Engineer: The target is a nonstructural protein from unclassified Microviridae, possibly just one domain of it: MKHVVCAVRDSAMGAYMRPFFVPSTGMAVRSFSDEVNRKGEDNAIASHPEDYEIWHVADFDDVSGAFVSPDVGCVRLARAKDLVKEAL

The starting antibody Fv, numbered sequentially along each chain, is: VH: QVQLQESGPGLVKPSETLSLTCTVSGGSVNSYFWNWIRQPPGKGLEWIGYVLVGFLRLYNPSLKSRVSVSVDTSKNQFSLNLGSVTAADTAVYYCAREDDDYDEDDDSSTRTYFDYWGQGTLVTVSS VL: QSALTQPASVSGSPGQSITISCTGTSSDIVNIDGLSWYQQHPGKAPKLMIYDASKRPSGVSNRFSGSKSGNTASLTISGLQAEDEADYYCSSYVDTSKYVFGGGTKLTVL

Modelled complex:
Amino acid sequence: MKHVVCAVRDSAMGAYMRPFFVPSTGMAVRSFSDEVNRKGEDNAIASHPEDYEIWHVADFDDVSGAFVSPDVGCVRLARAKDLVKEAL
Amino acid sequence: QVQLQESGPGLVKPSETLSLTCTVSGGSVNSYFWNWIRQPPGKGLEWIGYVLVGFLRLYNPSLKSRVSVSVDTSKNQFSLNLGSVTAADTAVYYCAREDDDYDEDDDSSTRTYFDYWGQGTLVTVSS
Amino acid sequence: QSALTQPASVSGSPGQSITISCTGTSSDIVNIDGLSWYQQHPGKAPKLMIYDASKRPSGVSNRFSGSKSGNTASLTISGLQAEDEADYYCSSYVDTSKYVFGGGTKLTVL
Repeated sequence: MKHVVCAVRDSAMGAYMRPFFVPSTGMAVRSFSDEVNRKGEDNAIASHPEDYEIWHVADFDDVSGAFVSPDVGCVRLARAKDLVKEAL
Repeated sequence: QVQLQESGPGLVKPSETLSLTCTVSGGSVNSYFWNWIRQPPGKGLEWIGYVLVGFLRLYNPSLKSRVSVSVDTSKNQFSLNLGSVTAADTAVYYCAREDDDYDEDDDSSTRTYFDYWGQGTLVTVSS
Repeated sequence: QSALTQPASVSGSPGQSITISCTGTSSDIVNIDGLSWYQQHPGKAPKLMIYDASKRPSGVSNRFSGSKSGNTASLTISGLQAEDEADYYCSSYVDTSKYVFGGGTKLTVL
């Protein structure tokens, strides 16, 4: 089975945060949207959505154990600012 | 192949913390959304929250200040803590794996389902 | 109370077909395209029967089928058998970043 490997990118610092496994890019975007809209004091992404993006950085094959880059390189899936729900 | 098993005390006193652990076998806790779901006796199912290992935890707003989920990747486990319990928290507690049917044209997957469940454990809140 | 409404009970005789409905209270919030159905026997964990409104997981009998129309999903059980007597729940991820279950339907096989 193939797992996508995603990471949040801090575009102000130009760095990727620690990557995580997820079954699909769709679930990665949903989890990122959930974090963008999660209330809490320890949530830098929700506090500064203009600075954060969710990226597809690799695929992992759990049969072969291989990490493989996406064919076109790392792919930005979404920007946090575009996922903020207007609840105010 | 994938199996989930809840463990923890079956009796908790009011105002104390309910703590449960789900042990995952036949698969890695590092992938998928891992959920806690509960069912009061004779009642329906209620979603508690999920964890995506390495990224985030999301909780039902009705429980938000009382609930936390933790992960121990070395033991392939995730755990529920529910604080300040009352008799209303008496329920069978299930852990469950969440997956999706991926579609390349779907920008954000909201077509998800719980494909593997633990057997459930009854927790009674009583003095 | 739930964003998903199910009848409290349905009944049928062996060999018949029955249908259990699950209706979203607002089509703007509930995505029935991704709705799932669970079977629960007494004292047992729920079991996934249908996902994405109409798909069957491996190992689930083709007597179970799912469909949708408007904001209503339906679970149909053909060739009803005694072991189909259980509680049935629908579930969906809703637009407010949470999961909801229907109130459940008790199926009685007469």

Analyst: Every structure and every effect on binding here is computed from a model's assessment of the interface, rather than measured.

Engineer: What does heavy L58->I, in CDR-H2, do?

Analyst: It is expected to help, and becomes the running best. Both side chains rest against target D34, but now light K98 forms a salt bridge with that aspartate and light D95 meets target K85. The benefit may therefore be indirect.

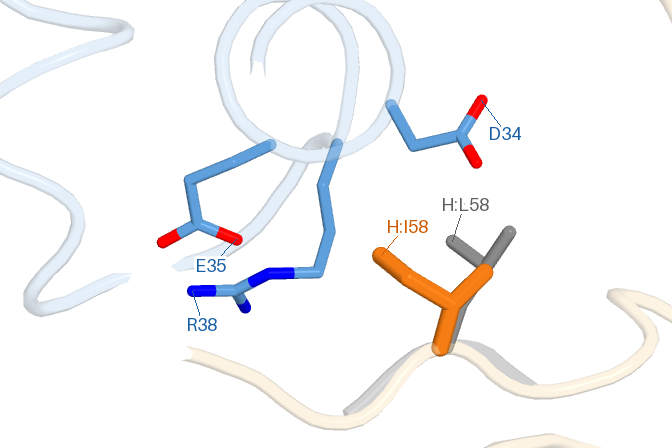
Heavy L58->I beside target D34, E35 and R38, with the old side chain gray, the new one orange and target residues blue. Only one of the repeated predictions is pictured each time, with dashes for its possible hydrogen bonds; the text follows the consensus of the predictions, so the two can differ.

Engineer: And heavy Y32->S, in CDR-H1?

Analyst: The predicted effect is strongly negative, so tyrosine stays. Its ring lies against target P23, which serine scarcely reaches. Heavy F33 picks up that proline, but heavy S31 loses its hydrogen bond to target H3. Aromatic rings stack well on proline, which probably steadies this loop.

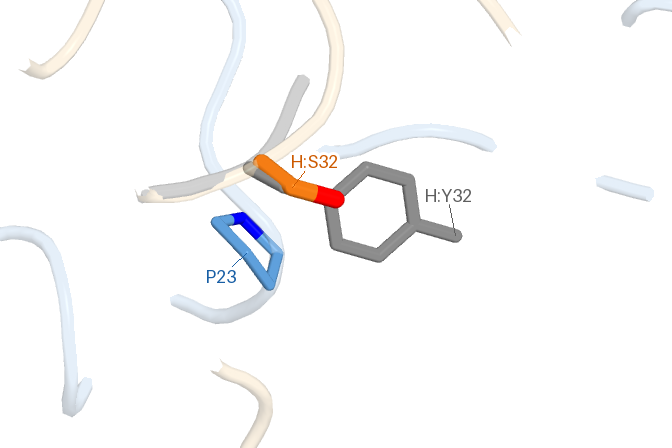
Heavy Y32->S beside target P23.

Engineer: What about heavy G54->I, in CDR-H2?

Analyst: It is predicted to bind far worse and is dropped. Glycine only grazes target F20, whereas isoleucine contacts target R18 and F20, while heavy L56 loses target E35. The loop may need glycine's small size or backbone freedom more than added contact.

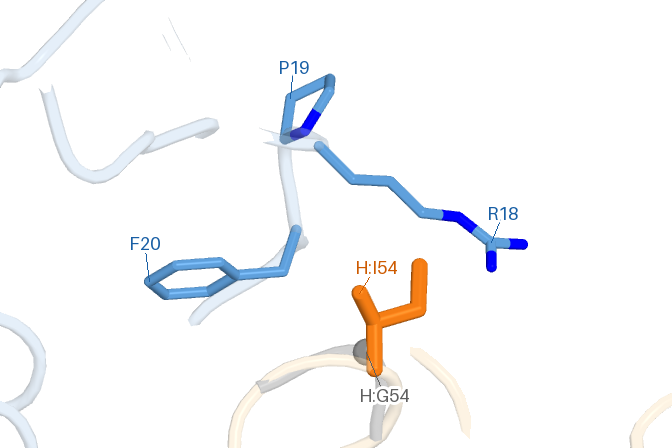
Heavy G54->I with target R18, P19 and F20.

Engineer: How does heavy D99->M + D100->Y + T110->F, all in CDR-H3, fare?

Analyst: It is expected to hurt badly, leaving the running best unchanged. Heavy D100 normally hydrogen-bonds to target S24 and touches target M27, while the other two make only marginal contact. The variant has no reliable modelled pose, and no single edit can be blamed.

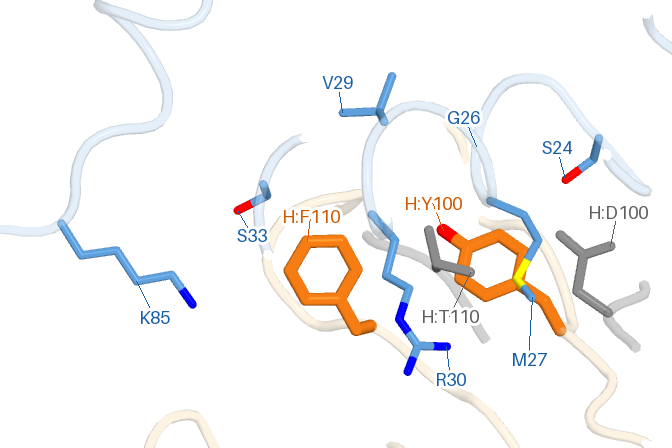
Heavy D100->Y + T110->F near target S24, M27 and R30.

Engineer: And heavy V53->N + heavy D100->F + light D95->G?

Analyst: Predicted binding is much worse, and the set is discarded. In the running best, heavy V53 skims target F20 and F21, and light D95 in CDR-L3 touches target K85. Losing heavy D100's hydrogen bond is again a possible cause, but this variant cannot be placed with confidence.

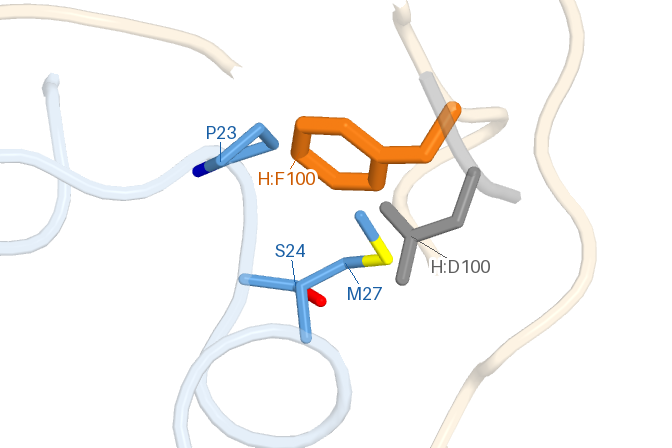
Heavy D100->F near target P23, S24 and M27.

Engineer: What does light D95->R do alone?

Analyst: It has a large negative predicted effect, so aspartate remains. Putting a positive charge beside target K85 could be unfavorable in this particular design, though there is no dependable pose to show it.

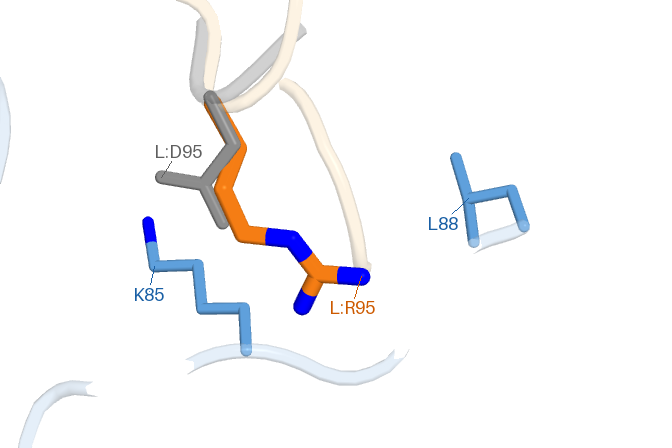
Light D95->R with target K85 and L88.

Engineer: The next round is heavy S31->V + heavy T110->S + light K98->Y. What happens?

Analyst: Predicted binding is about the same, and none is kept. Heavy V31 trades the hydrogen bond to target H3 for packing against target H3 and P23. Heavy S110 reaches target R30, and light Y98 replaces the salt bridge to target D34 with simple contact. Heavy Y102 also loses target T25 and G26, so gains and losses may cancel.

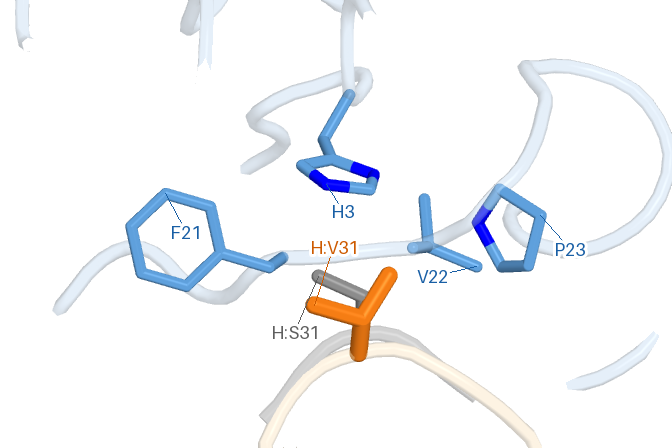
Heavy S31->V among target H3, F21, V22 and P23.

Engineer: And heavy L52->Y + D100->M + T112->Y?

Analyst: That is expected to hurt greatly and is set aside. Heavy L52 ordinarily nestles against target F20 and V22, while heavy D100 and T112 both touch target M27. Larger side chains might crowd these spots, but the pose is too uncertain to say.

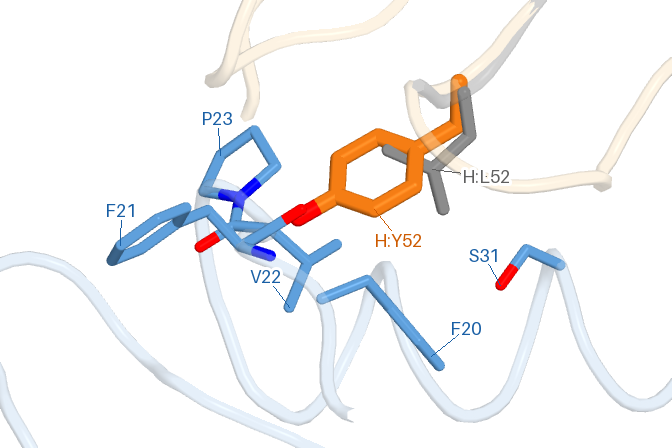
Heavy L52->Y, laid onto the earlier design's pose, near target F20, V22 and S31.

Engineer: What about heavy S31->D?

Analyst: It is predicted to bind worse, so the running best stands. The hydrogen bond to target H3 disappears, and aspartate only brushes target H3 and F21. Unlike valine, it seems to offer no packing in return, and a charged group is costly to strip of water.

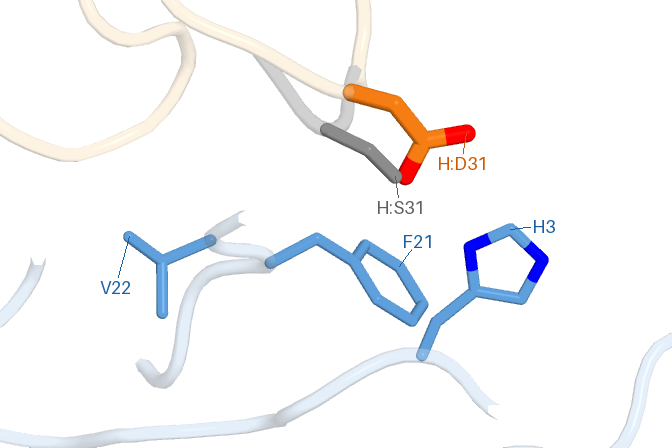
Heavy S31->D beside target H3, F21 and V22.

Engineer: And heavy S108->Y, in CDR-H3?

Analyst: The predicted effect is neutral, and the edit is not adopted. Serine has no stable target contact, while tyrosine reaches V29 and R30 on the target helix. Heavy Y102 loses its hydrogen bond to target T25, perhaps offsetting that gain.

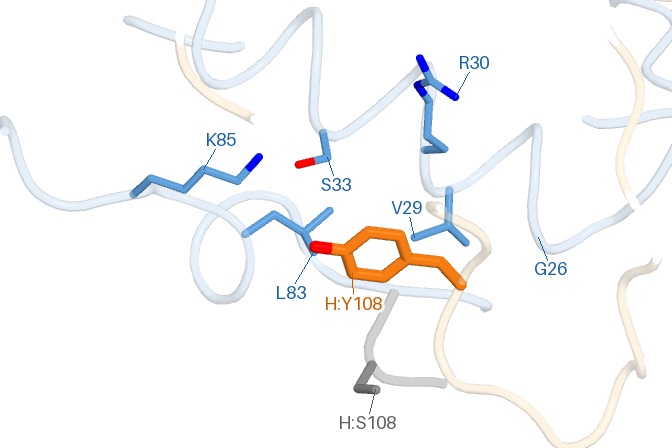
Heavy S108->Y near target V29 and R30, with the old binder laid onto the new pose.

Engineer: How about heavy S31->V + D99->S + S108->Y?

Analyst: Together they are expected to help, and all three enter the running best. Heavy V31 exchanges serine's hydrogen bond for packing against target H3 and F21, and heavy Y108 again covers target V29 and R30. Heavy S99, like the aspartate before it, hardly touches target P23 and M27. Added nonpolar contact may contribute, but the tyrosine alone is neutral, so credit belongs to the combination.

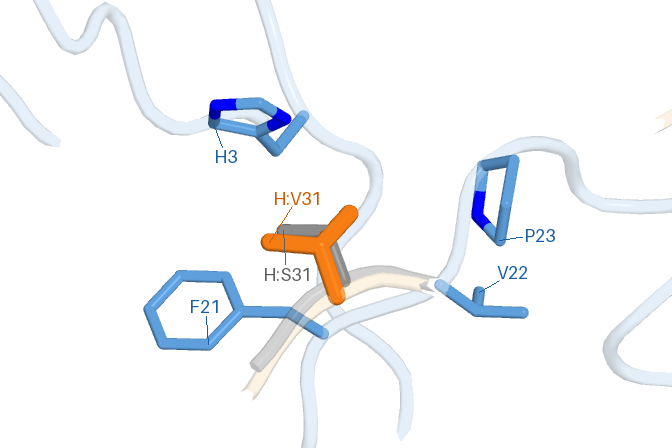
Heavy S31->V with target H3, F21, V22 and P23.

Engineer: What does light D95->R do on this background?

Analyst: Expected binding is essentially unchanged, so aspartate stays. Its salt bridge with target K85 gives way to neighboring like charges, but arginine lies along target K85 and L88, and light T96 also reaches that leucine. Packing may offset repulsion. The same edit was strongly negative earlier, so its predicted effect depends on the surrounding design.

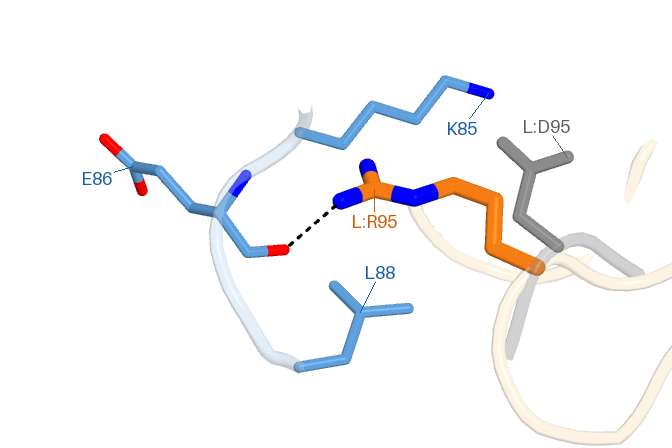
Light D95->R beside target K85, E86 and L88.

Engineer: And heavy E98->T, in CDR-H3?

Analyst: It is predicted to bind far worse, and glutamate is retained. Heavy E98 forms a salt bridge with target R30, which short, neutral threonine cannot reproduce. No trustworthy pose emerges after this single edit, suggesting that the charge pair anchors the interface.

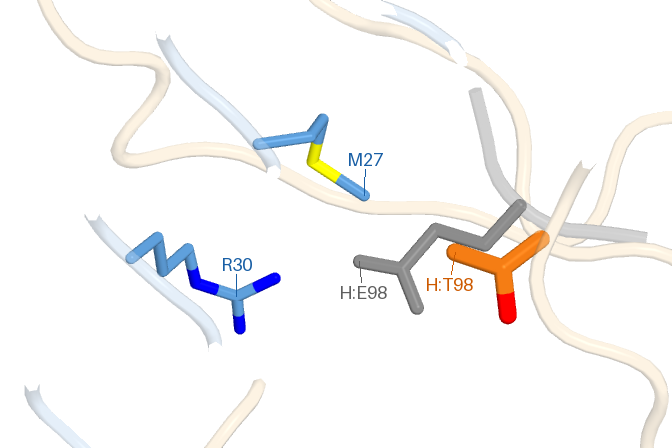
Heavy E98->T with target M27 and R30.

Engineer: What about heavy L56->S, in CDR-H2?

Analyst: The predicted effect is positive, and it carries forward. Leucine presses against target S31 and E35, both polar, whereas serine hydrogen-bonds to target S31. Heavy Y50 gains a hydrogen bond to the same residue, and heavy F55 gains contact with target E35. A small polar group appears to suit this part of the helix.

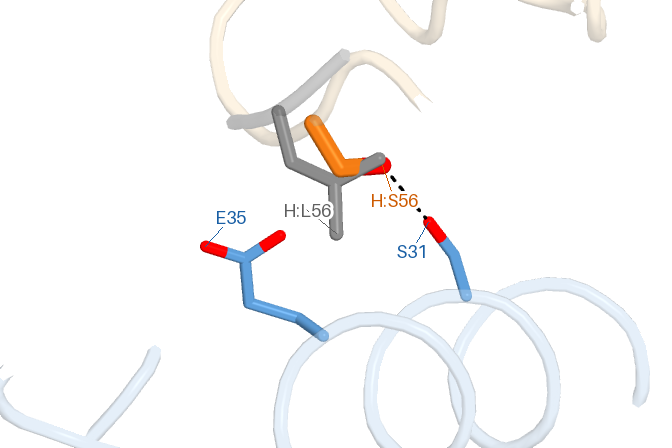
Heavy L56->S beside target S31 and E35.

Engineer: How does the round with heavy T110->V + light V94->S + light Y99->W go?

Analyst: This variant is predicted to bind better and becomes the running best. Heavy position 110 goes from no stable contact to packing against target G26, M27 and R30, although heavy Y108 loses target R30 and heavy S109 loses target G26. Before and after, light position 94 has no lasting contact and light position 99 only grazes target R30. Nearby, light Y93 and S97 gain contacts with target D34, and light D95 gains a backbone hydrogen bond to target K85. The light edits could be adjusting CDR-L3, so valine cannot take sole credit.

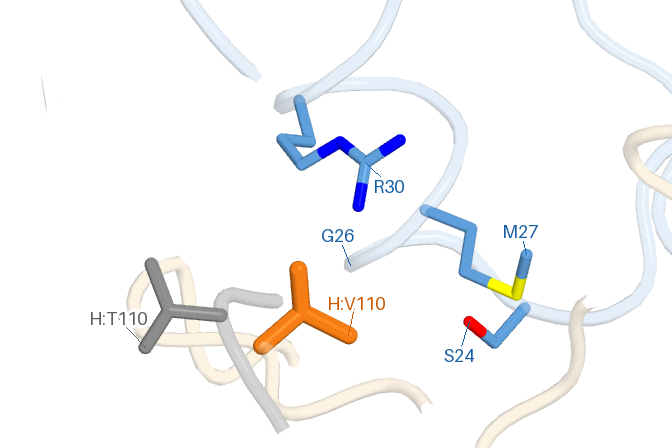
Heavy T110->V among target S24, G26, M27 and R30.

Engineer: And heavy L52->G + heavy D106->S + light D95->H?

Analyst: They are expected to hurt severely and are dropped. Glycine removes the side chain that meets target F20 and V22, a plausible cause. Heavy D106 has no regular contact to lose, while light D95 has its backbone bond to target K85. Without a credible pose or separate edits, the cause stays open.

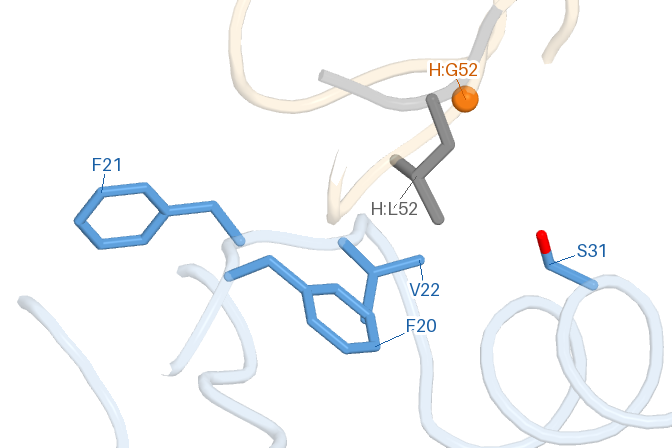
Heavy L52->G, laid onto the earlier design's pose, near target F20, F21, V22 and S31.

Engineer: What about heavy N30->H + light Y93->F + light D95->R?

Analyst: The predicted effect is negative, so the running best holds. Heavy position 30 barely reaches target F21 either way, and light R95 keeps the backbone bond to target K85. Light F93 still sits against target R30 and D34 but lacks the hydroxyl that hydrogen-bonds to the aspartate. That loss is a likely contributor, though this round does not isolate it.

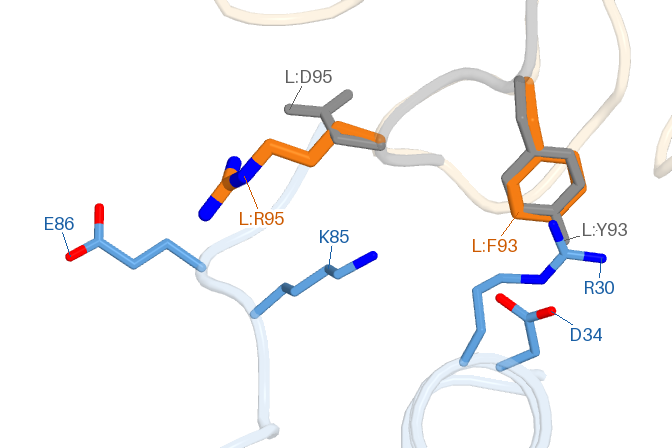
Light Y93->F + D95->R with target R30, D34, K85 and E86.

Engineer: And light Y93->E alone?

Analyst: It is expected to hurt, and tyrosine stays. Glutamate gains a salt bridge with target R30 but gives up both packing and hydrogen bonding with target D34. Light S97 also loses that aspartate, light D95 loses its backbone bond, and light K98 comes near the like-charged target R30. One new charge pair apparently cannot replace this network.

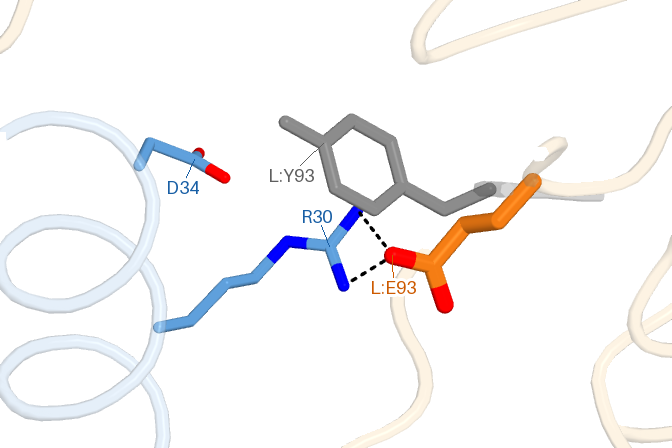
Light Y93->E beside target R30 and D34.

Engineer: Which design is best overall?

Analyst: The one carrying heavy S31->V + L56->S + L58->I + D99->S + S108->Y + T110->V and light V94->S + Y99->W. It is predicted to bind far better than the start, with a confidently modelled interface. Its sequence is: VH: QVQLQESGPGLVKPSETLSLTCTVSGGSVNVYFWNWIRQPPGKGLEWIGYVLVGFSRIYNPSLKSRVSVSVDTSKNQFSLNLGSVTAADTAVYYCARESDDYDEDDDYSVRTYFDYWGQGTLVTVSS VL: QSALTQPASVSGSPGQSITISCTGTSSDIVNIDGLSWYQQHPGKAPKLMIYDASKRPSGVSNRFSGSKSGNTASLTISGLQAEDEADYYCSSYSDTSKWVFGGGTKLTVL

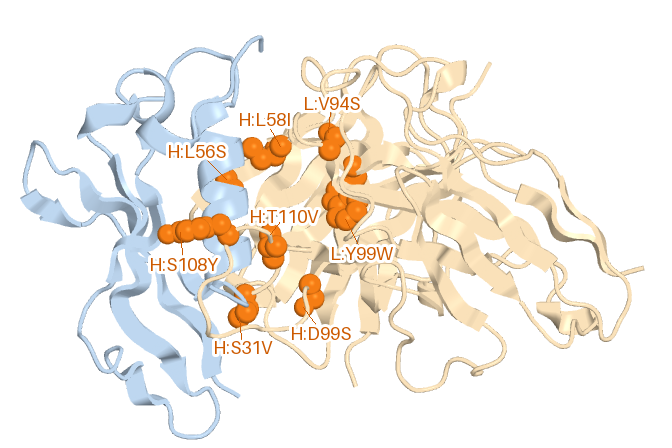
The whole final complex, with the target pale blue, the binder pale orange and side chains that differ from the start as orange spheres.

Engineer: What does this target want from a binder?

Analyst: The predictions favor specific polar partners along the target helix: an acid at heavy 98 for target R30, and hydroxyls at heavy 50, light 93 and light 97 for target D34. Beside these, they prefer serine at heavy 56 and isoleucine at heavy 58 over leucine.

They also favor nonpolar cover around those bonds, especially a ring at heavy 32 against target P23. The best design has heavy L52 and F55 over target F20, and heavy F33 against target M27. Heavy V31, Y108 and V110 extend that cover, though their predicted gains come only in combinations.

The predictions argue against removing heavy E98's charge, shrinking heavy Y32, adding bulk at heavy G54, or placing an acid at heavy 31 or light 93. They also lean toward keeping heavy L52 and heavy D100, the partner of target S24, although both are only ever changed alongside other residues.